Side-chain changes in a minibinder against a PemK-family toxin

The starting design is a 92-residue minibinder that lies across a PemK-family toxin from an unclassified Campylobacter. Structures and outcomes alike are computed, so every statement about binding is a prediction drawn from a modeled interface.

The target, possibly one domain of the protein: MGLVLYGKWNRIKKEINNKENKRIKVGKIYWVHVGYNIGSEVYGKGNKFVRPVLVVKQINNIGLFLGIPLSSRNNKLYYEFIDSKNKVQYAMMFQIRTFSSKRVINLYGAIDDKSLLDIKNKIKDLYNL

The starting design: QNLSLQQKANLLFAMIMLLKQEGKPKQARKLKRMLRKARSIEDMEQVMLFAREAYGAEYHEAMDILRAGEDDPYYDPEDPNDPEYQRRKRQQ

A model of the two together, with the target as the first chain:
Amino acid sequence: MGLVLYGKWNRIKKEINNKENKRIKVGKIYWVHVGYNIGSEVYGKGNKFVRPVLVVKQINNIGLFLGIPLSSRNNKLYYEFIDSKNKVQYAMMFQIRTFSSKRVINLYGAIDDKSLLDIKNKIKDLYNL
Amino acid sequence: QNLSLQQKANLLFAMIMLLKQEGKPKQARKLKRMLRKARSIEDMEQVMLFAREAYGAEYHEAMDILRAGEDDPYYDPEDPNDPEYQRRKRQQ
């Protein structure tokens, strides 16, 4: 059972909720508290449940953004790109979700404009339900 | 296995992507329509049952992909901007 991990994440969430909204920019990649979410969805590793997240869109002026978590492992559903640190990244396209900018810790890097446009087009196709 | 609602949604989106990549756009559209019509947890269970029965190969592959993401390590463990950087340095 994941009660111990769930309890740790609840304490971290309380700390995050007390923080101010951060400035974030579309096309930047930030270290983000993604948390230990319900079930087996993408989660950050380590004591603070963190993972790099690509910002795809600012949803509103009060700190909500649409983000895609990154993976260090390739598979056929991930979008492969080279980040601003010249490292290969894999965007977990089907795990795009809304984040509060309060979850943002610090800058990791950035994606190039061509890859960002391609990702946006693929997301429109996936979520055009 | 006991999947959360979010895991079910992620699995179904992964399956839709797989079906499209495999040249099965009609099957992908069918699953998208069922997901769009779902209004309750019970409806989502019916979509999940259909997906597993009709597209079993894609169902199992999508499940494997979900689990691979859970086991993914952080990409830049030696990045000074990584929130865990100082902790990792002290432990090594």

Binder helices 1 and 4 cover a hydrophobic patch that includes target L77, F94 and L126. An acidic loop after helix 4 runs across target W31, R51, K85, K87 and Y108. Each mutant is compared with the baseline, the best design so far. Mutations are always in the binder, and the partners named for them belong to the target.

The first mutant combines A14→G in helix 1, where alanine touches target F94, with Y74→L in the loop, where tyrosine lies against W31 and R51. By the model, it is less likely to bind, and its position is uncertain. Glycine may loosen the helix, and leucine lacks the flat ring that suits tryptophan and arginine neighbors.

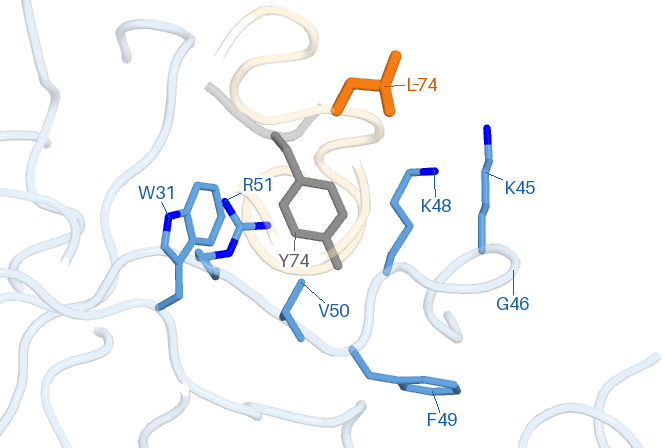
Y74→L near target W31 and R51, with the old side chain gray, the new one orange and target residues blue. Throughout, dashed lines are the polar contacts of just the one model drawn; the text follows the consensus of the predictions, so the two can differ.

N81→D and E84→F both alter the loop. The backbone of N81 hydrogen-bonds to target N106, while E84 only grazes G46, N47 and V50. Predicted binding becomes far less likely, with no reliable placement. Moving a charge and adding an exposed ring could disturb the loop's shape.

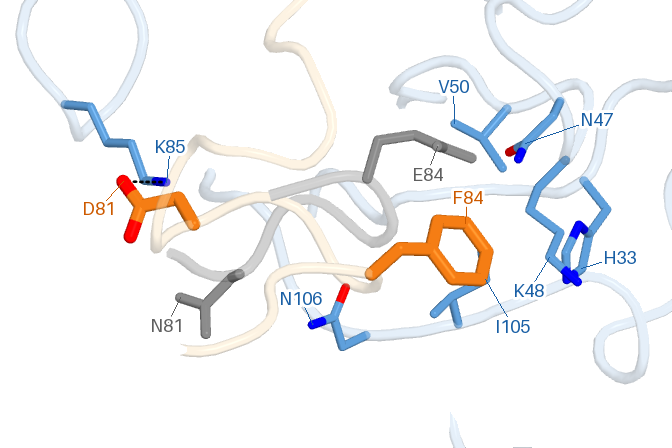
N81→D and E84→F with target N47, V50 and N106.

K32→L in helix 2 replaces a lysine that bonds to the backbone of target D125 and touches L129; D82→M replaces a loop aspartate beside W31. The model finds this mutant more likely to bind, and it becomes the baseline. L32 just brushes L126, Y127 and N128, and M82 keeps the W31 contact, plausibly suiting the ring better than a charge does. The binder also shifts: it loses contacts with target L129, but R36 bonds to the target's Y127 backbone, N81 to its L107 backbone, and Y74 reaches its L70. Neither mutation can be credited alone.

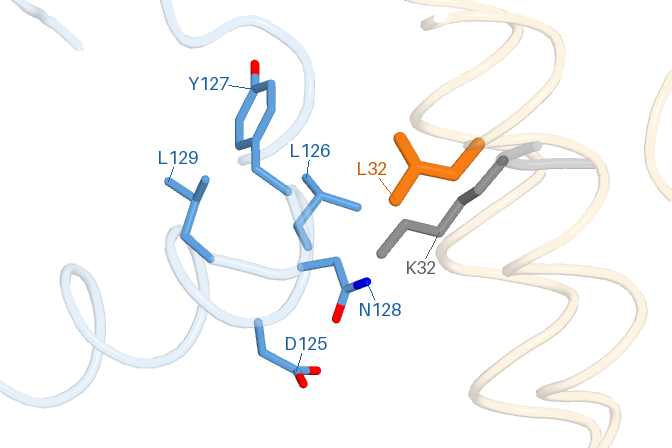
K32→L beside target D125 through L129.

In helix 4, I65→L alters a residue resting on target N75, L77 and F94; in helix 5, Q86→M alters one against V50. The pair is less likely to bind, by the model. M86 adds W31, and binder Y85 trades target F49 for V50, but L65 loses F94. Isoleucine's branching may fit this patch better.

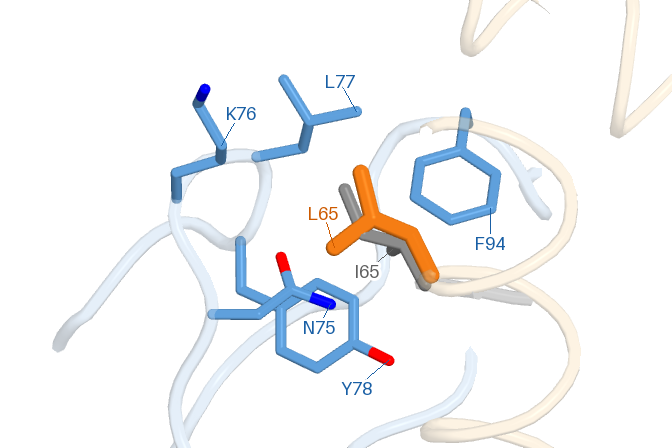
I65→L with target N75, L77 and F94.

L18→Q changes a helix 1 leucine lying against target K76 and L77, and R90→T a helix 5 arginine with no lasting partner. The model rates binding far less likely and cannot place the binder reliably. A polar amide in a hydrophobic contact is the likelier cause.

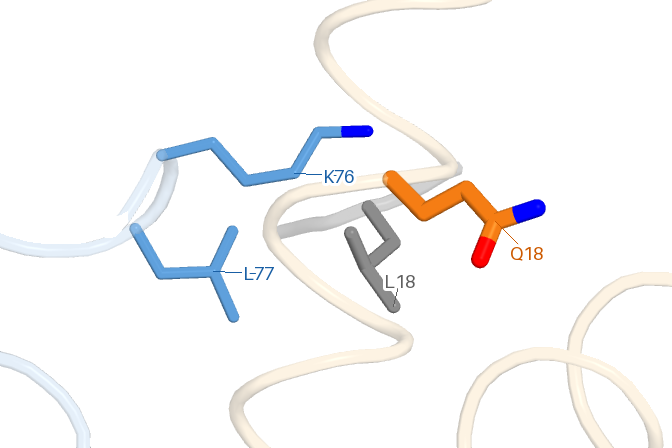
L18→Q overlaid on the earlier pose, beside target K76 and L77.

A68→E, in helix 4, comes with D72→A in the loop. A68 skims target R73, whereas D72 forms a salt bridge with R51 and hydrogen bonds with S71 and S72. This mutant is far less likely to bind in the model, and its arrangement is unresolved. Alanine cannot make those side-chain bonds, which probably anchor the loop.

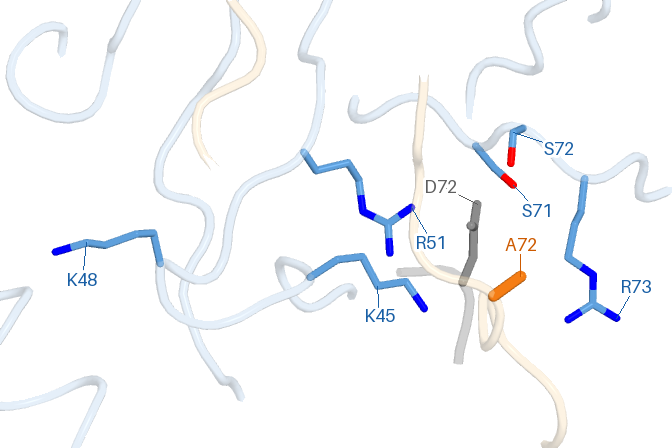
D72→A with target R51, S71, S72 and R73.

F13→M replaces a helix 1 ring touching target F94, L126 and Y127, and G69→Q a helix 4 glycine whose backbone bonds to R51. The predicted chance of binding falls sharply, and no dependable complex emerges. Methionine may cover the patch less well, or glutamine may not fit where glycine did.

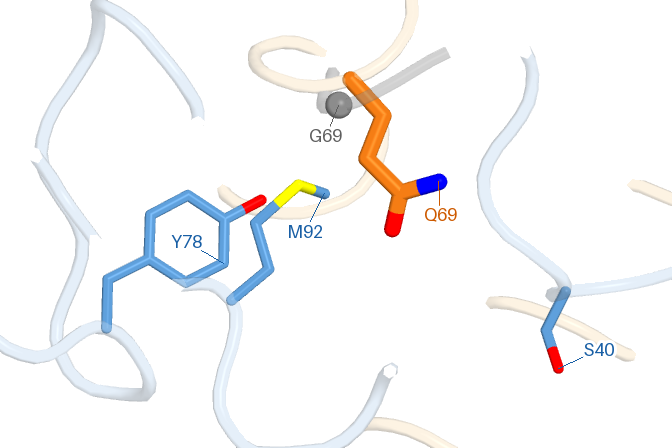
G69→Q with target S40, Y78 and M92.

F13→M is next paired with N10→Y, one helical turn away, where asparagine touches target Q95. Binding is more likely, by the model, and both mutations enter the baseline. M13 retains L126 and Y127 but leaves F94, which Y10 now contacts along with Q95. The new ring may take over from the old one. Since methionine is tolerated here, suspicion for the previous result moves toward G69→Q, although M13 could depend on Y10.

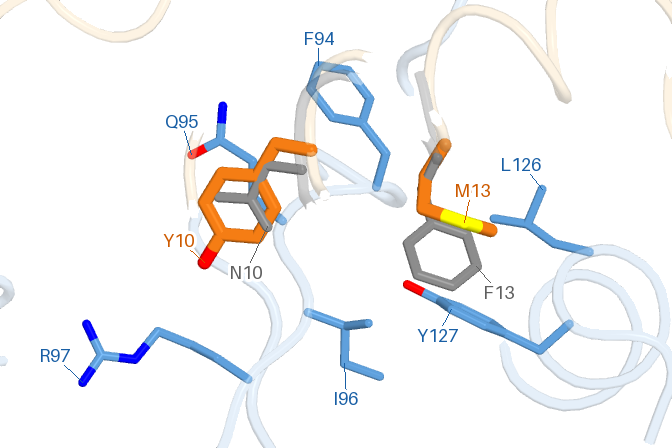
F13→M and N10→Y with target F94, Q95, L126 and Y127.

M17→A shortens a helix 1 residue nestled among target L77, M93, F94 and L126. Its companion, Y74→E, replaces a ring now surrounded by W31, R51, P52, L70, S71, S72 and Y108 and hydrogen-bonded to Q89 and Y108. The model makes this mutant far less likely to bind and leaves its position in doubt. Either mutation could plausibly leave a large cavity.

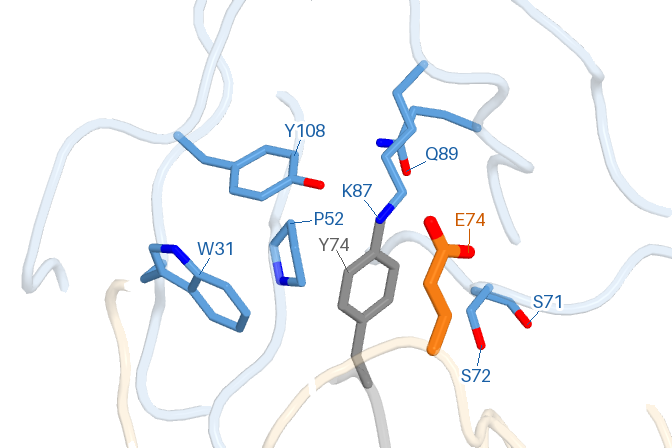
Y74→E overlaid on the earlier pose, among target W31, P52, Q89 and Y108.

Y10→M removes the ring against target F94 and Q95, while D76→I removes a loop aspartate that pairs with K87 and hydrogen-bonds to Y108. Modeled binding is much less likely, without a settled orientation. Isoleucine can make neither polar bond, and methionine may cover F94 poorly.

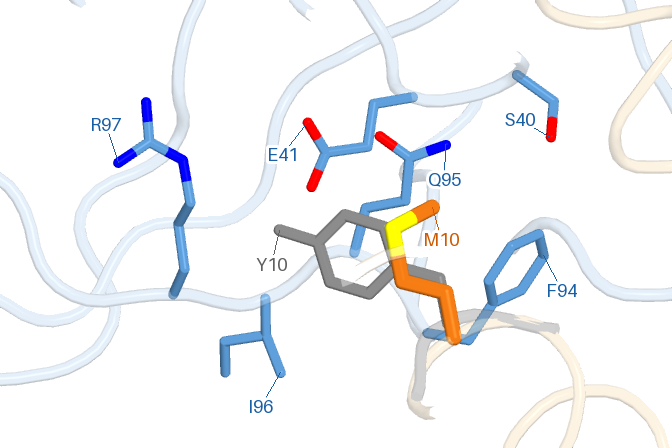
Y10→M with target F94, Q95 and R97.

I65→Y revisits the contact with target N75, L77 and F94, together with D79→Q, whose aspartate bonds to W31, pairs with K85 and touches Y108. Binding is far less likely, by the model, which finds no trustworthy fit. Tyrosine may crowd a site shaped for isoleucine, and glutamine gives up the salt bridge.

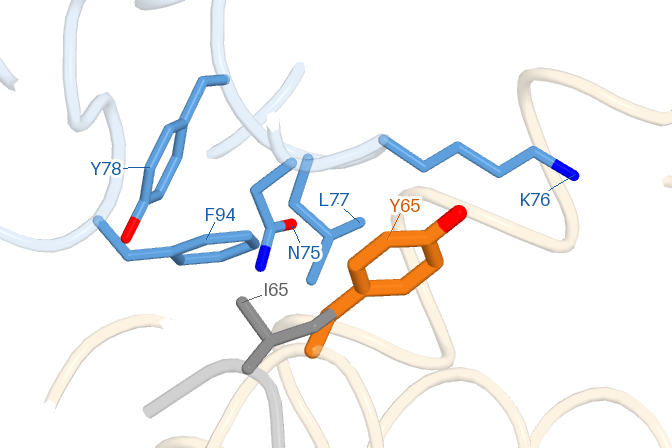
I65→Y with target N75, L77 and F94.

D76→N and E78→N neutralize two loop acids, the first engaged with target K87 and Y108, the second without a regular partner. The mutant is far less likely to bind, by the model. Neither asparagine holds a contact. Although binder D72 gains a salt bridge to target R51, Y74 loses target Y108 and N81 its backbone bond to target N106. Asparagine is nearly aspartate's size, suggesting that charge at position 76 secures the surrounding loop.

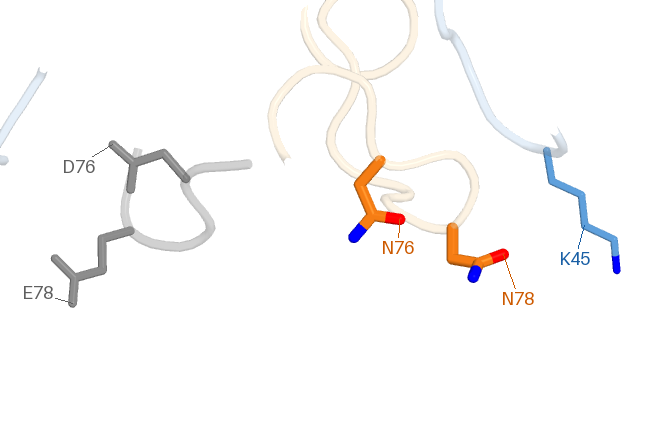
D76→N and E78→N near target K45, with the earlier binder overlaid on the new pose.

D79→R reverses the charge facing target K85, and Q86→V replaces a glutamine that touches V50 and bonds to its backbone. The model's likelihood of binding drops steeply, and the placement is unreliable. Arginine probably repels the lysine, while valine is poorly suited to a helix.

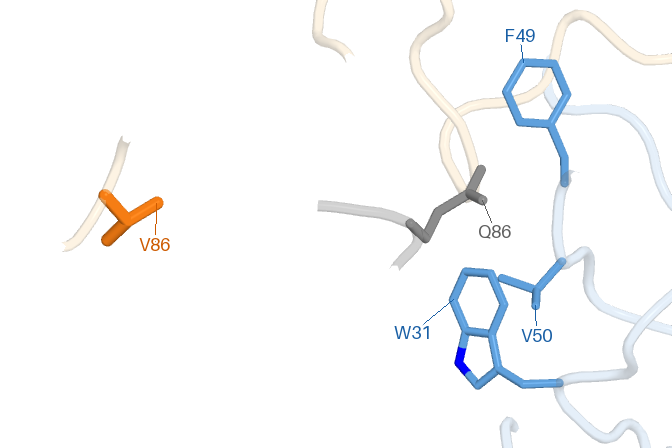
Q86→V overlaid on the earlier pose, near target W31, F49 and V50.

E61→G removes helix 4's salt bridge to target K76, and D76→E lengthens the binder acid that meets target K87 and Y108. Far less likely to bind by the model, this mutant has no well-defined position. Glycine may also weaken the helix, and glutamate may overreach its partners.

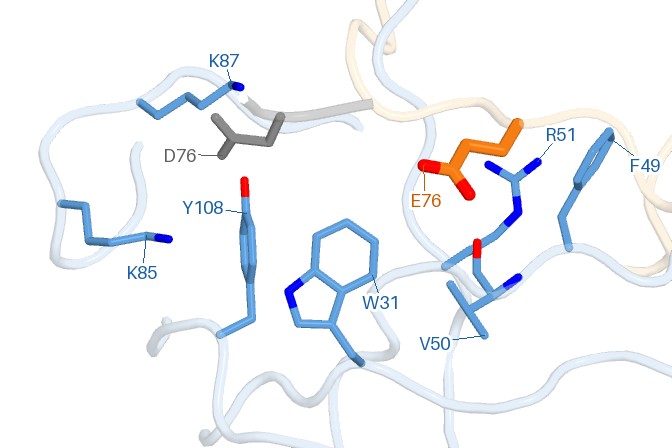
D76→E overlaid on the earlier pose, with target K85, K87 and Y108.

Y10→D and M82→H exchange the residues against target F94 and Q95 and against W31, respectively. The model considers binding much less likely and offers no firm arrangement. As with methionine at position 10, losing the ring may matter, particularly with a charge now beside F94.

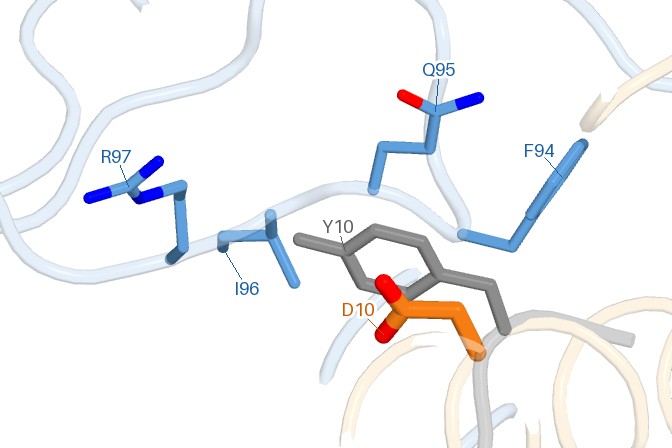
Y10→D overlaid on the earlier pose, beside target F94 and Q95.

E61→R changes the partner of target K76, and Q86→I the residue at V50. Again the predicted chance of binding is far lower and the docking uncertain. Arginine, like glycine, forfeits the salt bridge and probably adds repulsion; isoleucine shares valine's awkward branching in a helix.

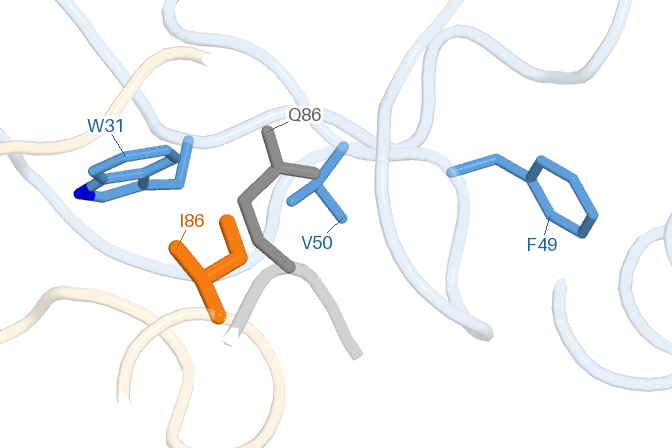
Q86→I with target W31, F49 and V50.

A9→N in helix 1 and E84→D in the loop change residues with no persistent target contact. This mutant is more likely to bind, by the model, and becomes the baseline. Neither new residue gains a partner. Binder D72 recovers a bond to the target's S72 backbone, and Q86 loses its bond to target V50. These contacts do not explain the gain.

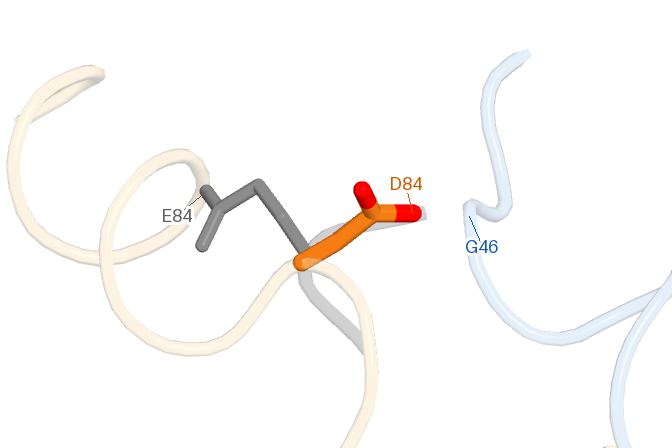
E84→D near target G46.

The best design thus carries A9→N, N10→Y, F13→M, K32→L, D82→M and E84→D. It is far more likely to bind than the start, by the model, and its interface is confidently predicted.

Its sequence: QNLSLQQKNYLLMAMIMLLKQEGKPKQARKLLRMLRKARSIEDMEQVMLFAREAYGAEYHEAMDILRAGEDDPYYDPEDPNMPDYQRRKRQQ

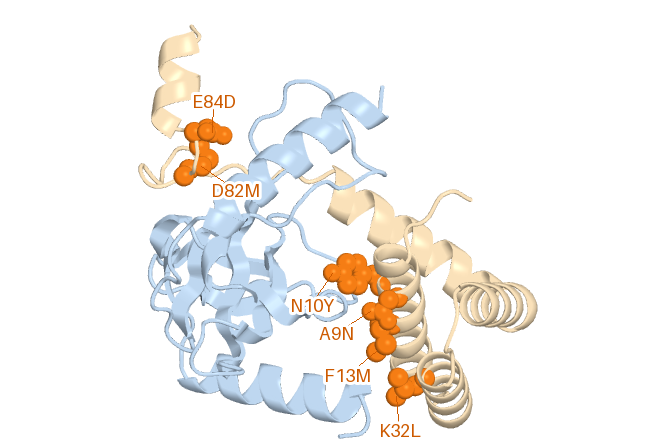
The final complex, with the target pale blue, the binder pale orange and side chains that differ from the start as orange spheres.

Because mutations came in pairs, preferences at single positions remain inferences. Over target L77, F94, L126 and Y127, the predictions favor close-fitting hydrophobic side chains: a ring at binder position 10, methionines at 13 and 17, alanine at 14, leucine at 18 and isoleucine at 65. At the edges, binder E61 and K20 complement target K76 and D125.

In the loop, the predictions favor short acids at binder positions 72, 76 and 79, facing target R51, K87 and K85, with tyrosine at 74 between target W31 and Y108 and methionine at 82 against W31. They weigh against neutralizing or reversing those acids, shrinking Y74 or M17, adding a side chain at G69, and putting polar residues into the hydrophobic patch.